The nanobody in this design covers a patch of β-strands and adjoining loops on a bacterial DUF1508 domain-containing protein, where aromatic and aliphatic side chains lie among polar and charged ones. All structures and binding outcomes here are computational estimates, and none has been measured.

Target: MSAKYEIFRSGHNSQYYFRLKAGNGEIILQSEGYQSKAGAQNGVGSVRQNSPYDHLYDRKTSSNGTPYFVLNATNGQIIGASQMYSSTSARDTGISSVKANGPTAPTVDLT

Starting nanobody: EVQLVESGGGLVQAGGSLRLSCVASGILVWFNDIAWYRQPPGNERDWVATITYRRIFYADSVKGRFTVSRDNAKNTLYLQMNSLEPEDTATYYCWDEIFEIWGQGTLVTVSS

The two are predicted to dock like this:
Amino acid sequence: MSAKYEIFRSGHNSQYYFRLKAGNGEIILQSEGYQSKAGAQNGVGSVRQNSPYDHLYDRKTSSNGTPYFVLNATNGQIIGASQMYSSTSARDTGISSVKANGPTAPTVDLT
Amino acid sequence: EVQLVESGGGLVQAGGSLRLSCVASGILVWFNDIAWYRQPPGNERDWVATITYRRIFYADSVKGRFTVSRDNAKNTLYLQMNSLEPEDTATYYCWDEIFEIWGQGTLVTVSS
């Protein structure tokens, strides 16, 4: 299994989403909903352009102390967020995976 | 590991109110699009509402009666159900759009 972006549509709220899966099938970055497929495709493009740069990742902690990250575009918009991780080490491995896969992973259109 | 756990179901009289909870693990409630669905006895699951990062969507059948909210500190989603009718009797589930996972469900029974 290789890393990929998946673009898909919700059946009920008319939103389009993308997710980035690592080679093991783990979802390493997720999007908000977009009103159009073109919006989701542009979001994937933004992740490709911004994912190499460490300063665009915000390393965050939930109220319960659970680590996660968000990836920002240069204009400060959140373009993707992680799951919550069990440790800061796991979160940092997730960041490394997005850096490695984000620029080049193919996109699969599931819509 | 990602998980959703519903609670708060029970027996309530028609016209009454009930609040359901959906506690998330591994899933960012403030960011993820999370939906409530319900499955009436002997029927398929029906969409009820979705909360997104930006806004909330409701099925026509529950608009004005049901309200979704969240508590980010507890990583928990709520469904406030008012003016309950016997037709609202169902097992209620949370669903995460990205991870495509369900909770176990919580049963709501509305008696006439």

Numbering is sequential along each chain, not by an antibody scheme. Every substitution is in the binder, and each mutant is compared with the current lead, initially the starting nanobody.

N32D, in CDR1, is predicted to be neutral. Aspartate hydrogen-bonds to target Q30 as asparagine does, so the added charge brings no evident advantage, and N32 stays.

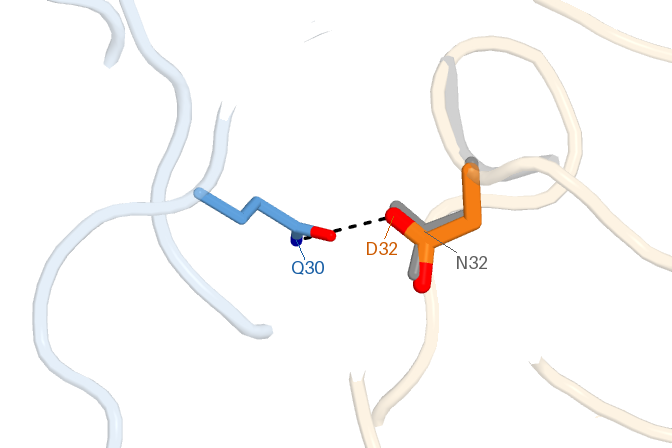
N32D beside target Q30, with the old side chain gray, the new one orange and target residues blue. Only one of the repeated predictions is pictured each time, with dashes for its possible hydrogen bonds; the discussion ignores those that don't recur across predictions.

F99W, in CDR3, is predicted to be helpful. The larger ring keeps phenylalanine's contacts with target I27 and Q83 and also reaches Q30. The extra coverage probably outweighs the contact that binder I98 loses with target F8. This mutant becomes the current lead.

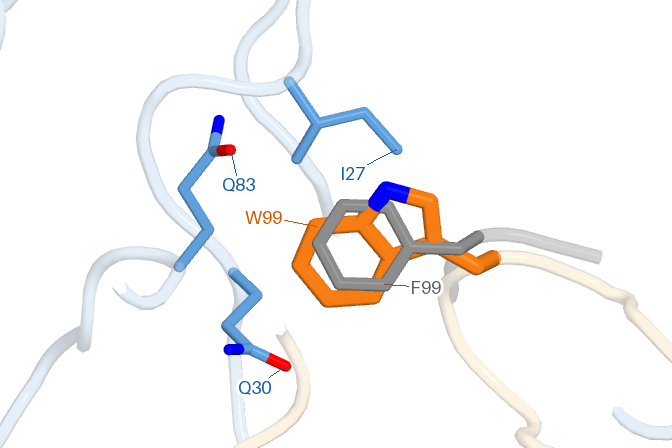
F99W with target I27, Q30 and Q83.

For R54K, in CDR2, the predicted effect is negative. Both side chains form a salt bridge with target E32, and binder Y53 and I98 even gain packing, so the contacts do not explain the decline. R54 stays.

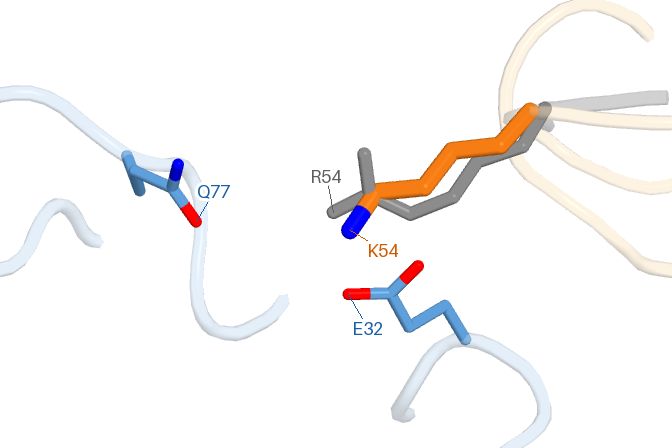
R54K near target E32 and Q77.

Y53R, also in CDR2, has a positive predicted effect. Tyrosine only grazes target E32 and I78, whereas arginine forms a salt bridge with E32. Turning a marginal contact into a charge pair is the likely benefit, and R53 joins the current lead.

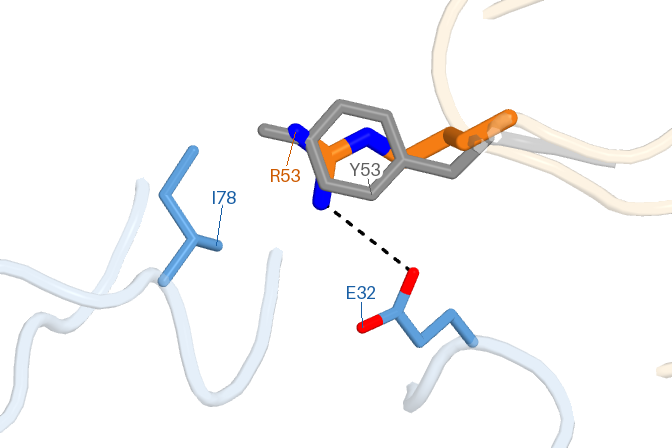
Y53R with target E32 and I78.

W30M+R53A+E97L is predicted to be very harmful. The binder can no longer be placed reliably on the target. In the current lead, W30 of CDR1 lies against target Y68, V70 and I78 and hydrogen-bonds to Y68, R53 pairs with target E32, and E97 of CDR3 hydrogen-bonds to target S10. With all three replaced, the blame cannot be divided.

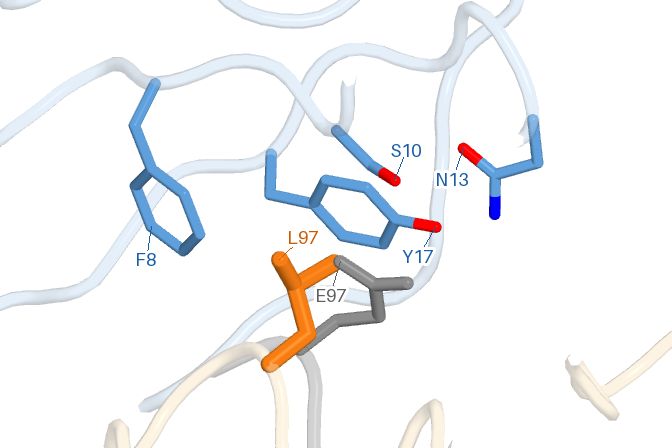
E97L, one substitution in this mutant, with target F8, S10, N13 and Y17.

The predicted effect of W30V is strongly negative. Valine makes no lasting contact, apparently being too short to span target Y68, V70 and I78, and it cannot supply the indole's hydrogen bond. Binder F31 shifts onto Y68 and V70, abandoning target Q30, S31 and E32, so shrinking one ring also displaces its neighbor.

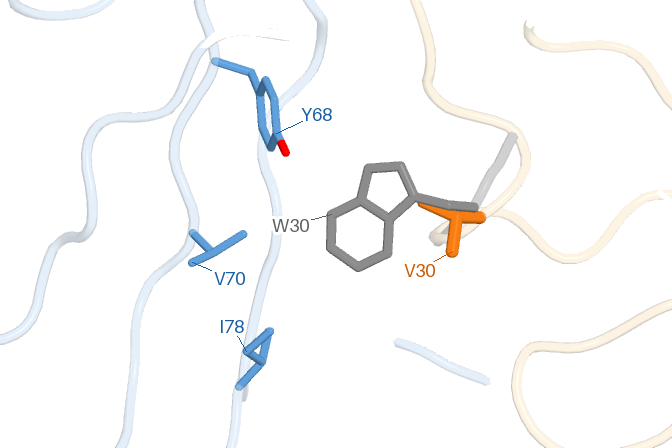
W30V with target Y68, V70 and I78.

G26F+W30L+E97L is predicted to be very harmful. In CDR1, F26 keeps the backbone hydrogen bond to target M84 and adds packing against Y85. L97 still touches target Y17 but loses the bond to S10. L30 fails to hold the target, and binder F31 again leaves target Q30, S31 and E32. The resemblance to W30V points toward the missing tryptophan, though the other substitutions may contribute.

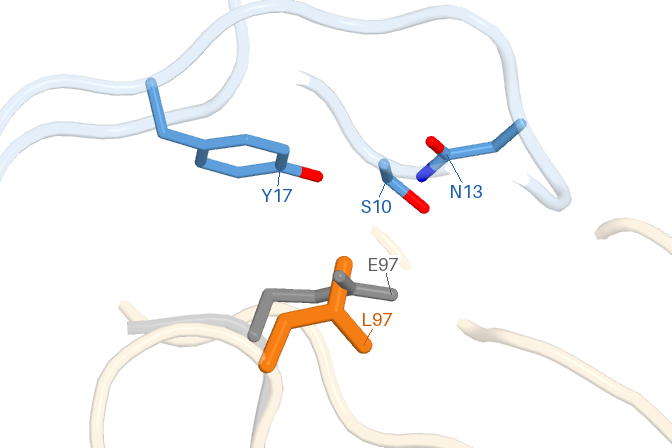
E97L from this mutant, with target S10, N13 and Y17.

D33I, in CDR1, has a strongly negative predicted effect. Aspartate packs against target Y17 and hydrogen-bonds to both Y17 and the backbone of G33. Isoleucine keeps only the packing, and the bond from binder W30 to target Y68 also disappears. Nonpolar bulk seems a poor substitute for the carboxylate.

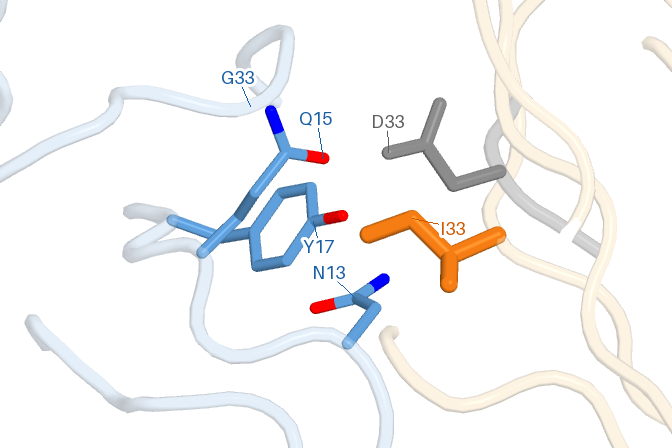
D33I among target N13, Q15, Y17 and G33.

D33R is predicted to be very harmful as well. Arginine rests against target Y17 without making aspartate's hydrogen bonds, and binder W30 loses its bond to target Y68 and its contact with I78. A long, positive hydrogen-bond donor evidently does not replace this acidic acceptor.

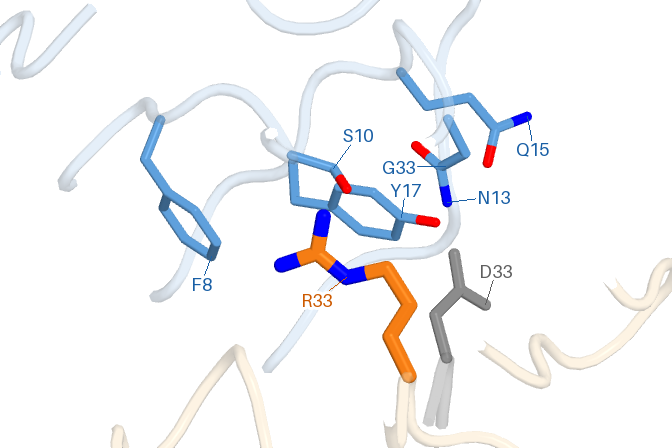
D33R with target F8, S10, N13, Q15, Y17 and G33.

I27V+L28N+I98V is predicted to be harmless but no improvement. In CDR1, position 27 still only brushes target M84, and N28 lies against target Y68 and M84 as leucine does. In CDR3, V98 trades target I27 for F8 while keeping its backbone hydrogen bond to R19. The interface changes little, and the current lead stands.

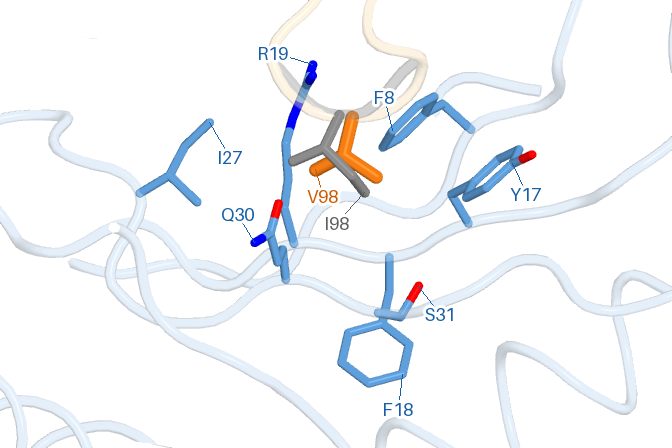
I98V from this mutant, with target F8, Y17, R19, I27 and Q30.

For E97Q, the predicted effect is neutral. Glutamine maintains a hydrogen bond with target S10, now involving backbone, adds one to Y17 and packs against S10 and G11. This suggests that the negative charge is dispensable here, but the added contacts bring no predicted gain, and E97 stays.

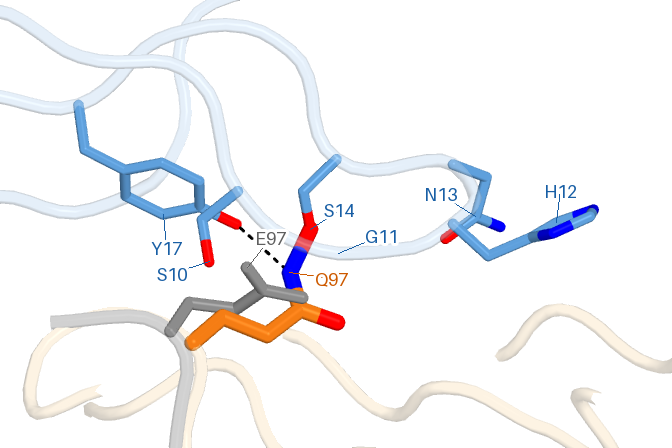
E97Q with target S10, G11, H12, N13, S14 and Y17.

F31T, in CDR1, is predicted to be very harmful. Phenylalanine spreads across target Q30, S31, E32, G80 and A81, while threonine reaches only A81. Binder W30 also loses target V70 and I78, and R53 loses its salt bridge. The ring appears both to cover this surface and to position the side chains around it.

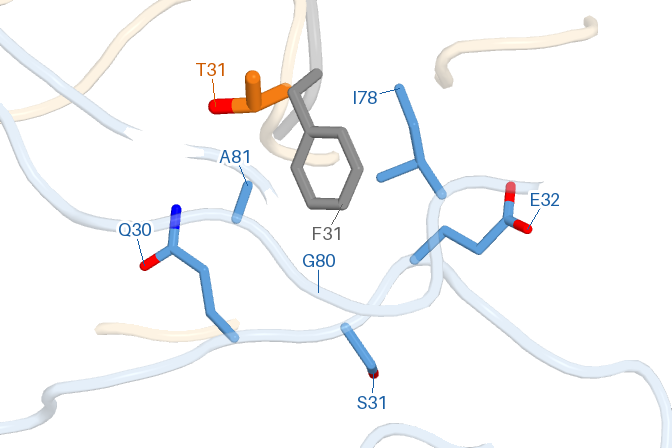
F31T with target Q30, S31, E32, I78, G80 and A81.

With I27L+F31T+W99V, the predicted effect is strongly negative. No dependable binding arrangement emerges. Binder I27 has little contact to lose, but the other substitutions remove the ring over target Q30, S31 and E32 and the ring against target I27 and Q83. F31T is damaging alone, so the cost of W99V remains unknown.

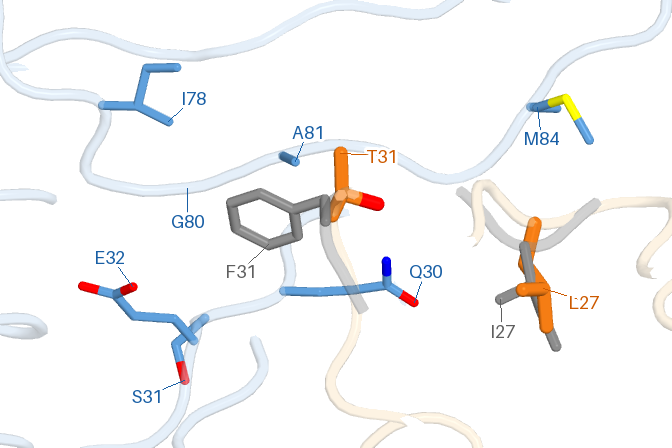
F31T and I27L with target Q30, S31, E32, I78, G80, A81 and M84.

I27L+D33K+W99R is predicted to be very harmful. L27 remains peripheral, and R99 hydrogen-bonds to target Q30 but lets go of Q83. K33 bonds to target S10 in place of Y17 and G33, and binder W30 loses its bond to target Y68 and its packing on V70 and I78. The charge reversal at 33 is a plausible cause, given D33R, but is not isolated here.

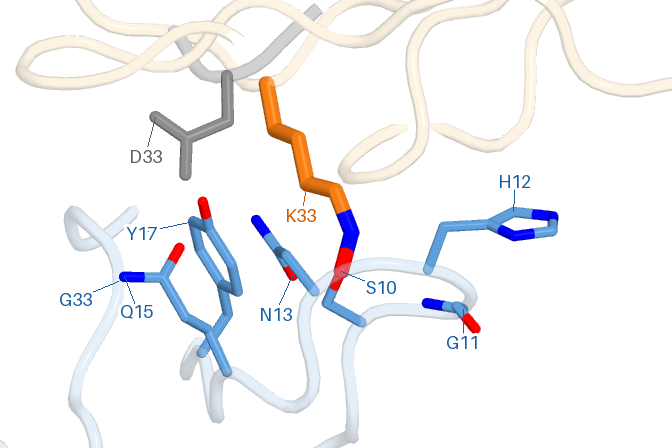
D33K from this mutant, with target S10, N13, Q15, Y17 and G33.

D33E+E97R+I98A has a roughly neutral predicted effect. E33 keeps a carboxylate bonded to target Y17 and also bonds to S10 and N13. R97 packs against target F8 and bonds to the backbone of R9, though it sits near the like charge of R19. A98 keeps only its backbone bond to R19. Binder W30 loses the same contacts as in the previous mutant, so that loss need not be decisive. Gains and losses may cancel, and the current lead is unchanged.

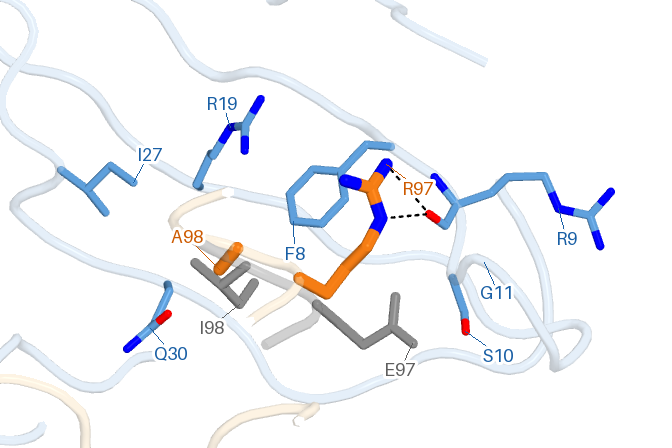
I98A and E97R with target F8, R9, S10, G11, R19, I27 and Q30.

L28P+R54K+R55G is predicted to be helpful. P28 keeps contact with target Y68 but leaves M84, K54 only skims target E32 and G33 and has no salt bridge, and CDR2 position 55 makes no stable contact before or after. Elsewhere, binder W30 gains packing against target K60, and W99 hydrogen-bonds to target Q30. Proline may favor a useful CDR1 shape, but no single substitution can be credited, and R54K alone is unfavorable in an earlier lead. All three enter the current lead.

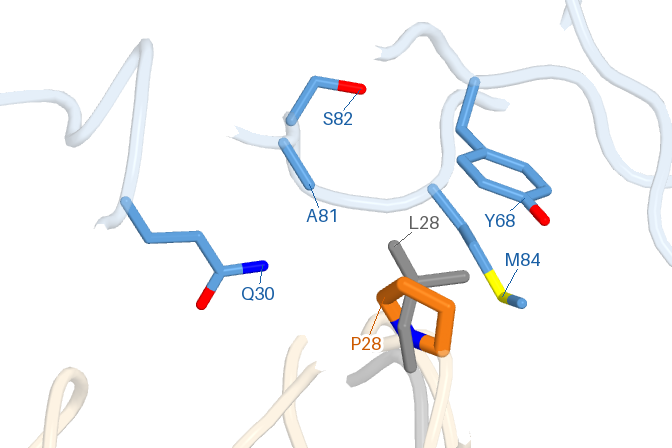
L28P from this mutant, with target Q30, Y68, A81, S82 and M84.

For D33N, the predicted effect is strongly negative. Asparagine nearly matches aspartate in shape, yet the model finds no trustworthy placement for the binder. Together with the other variants at 33, this suggests that the bonds around target Y17 and G33 depend on a charged carboxylate.

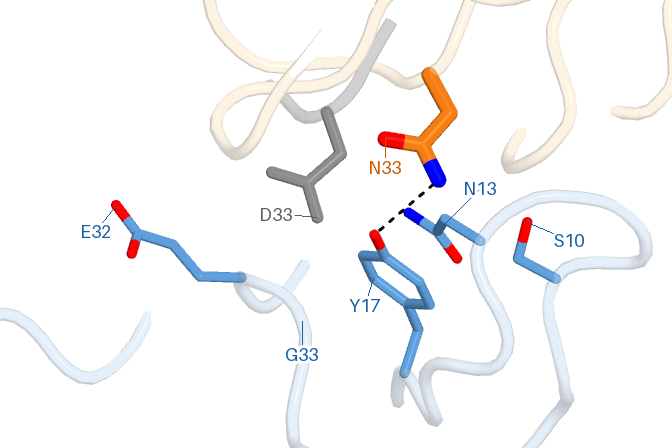
D33N with target S10, N13, Y17, E32 and G33.

I98K is predicted to be very harmful. Lysine keeps the backbone bond to target R19 and packing against Y17 and Q30, and adds packing on F8 and hydrogen bonds to Q30 and the S31 backbone. Binder W99 loses its own bond to Q30. The contacts alone do not explain so large a drop. Partly burying a positive charge near R19 may be costly, which would fit the tolerance of valine and alanine in combined mutants.

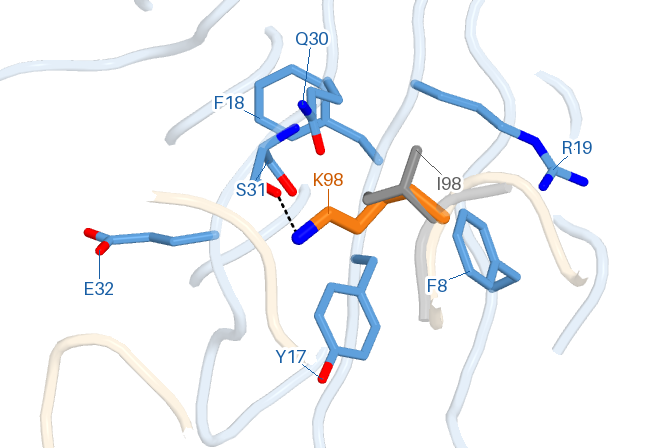
I98K with target F8, Y17, F18, R19, Q30, S31 and E32.

The best design overall is L28P+Y53R+R54K+R55G+F99W, with a confidently modelled interface and far better predicted binding than the start.

Final nanobody: EVQLVESGGGLVQAGGSLRLSCVASGIPVWFNDIAWYRQPPGNERDWVATITRKGIFYADSVKGRFTVSRDNAKNTLYLQMNSLEPEDTATYYCWDEIWEIWGQGTLVTVSS

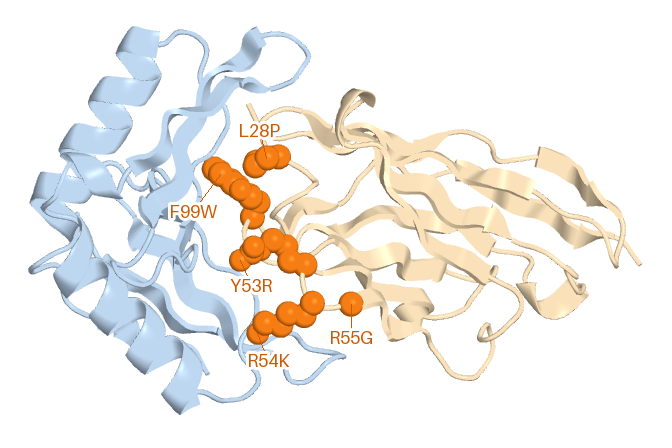
The final complex, with the target pale blue, the binder pale orange and side chains that differ from the start as orange spheres.

Against this target, the predictions favor large aromatics in CDR1: W30 over target K60, Y68, V70 and I78, and F31 across target Q30, S31, E32, I78, G80 and A81. They favor an acid at binder position 33 facing target Y17, with aspartate best supported and glutamate tolerated in one combination. Arginine at 53 suits target E32, tryptophan at 99 suits target I27, Q30 and Q83, and a nonpolar residue at 98 suits the surface by target Y17 and R19.

Binder positions 27, 28, 32 and 97 appear more permissive, and P28, K54 and G55 are supported only as a set. The salt bridge from binder E100 to target R19 and the packing of framework W47 against target H12 persist but are untested. The predictions argue against shrinking the rings at 30 or 31, neutralizing or reversing the charge at 33, and placing lysine at 98.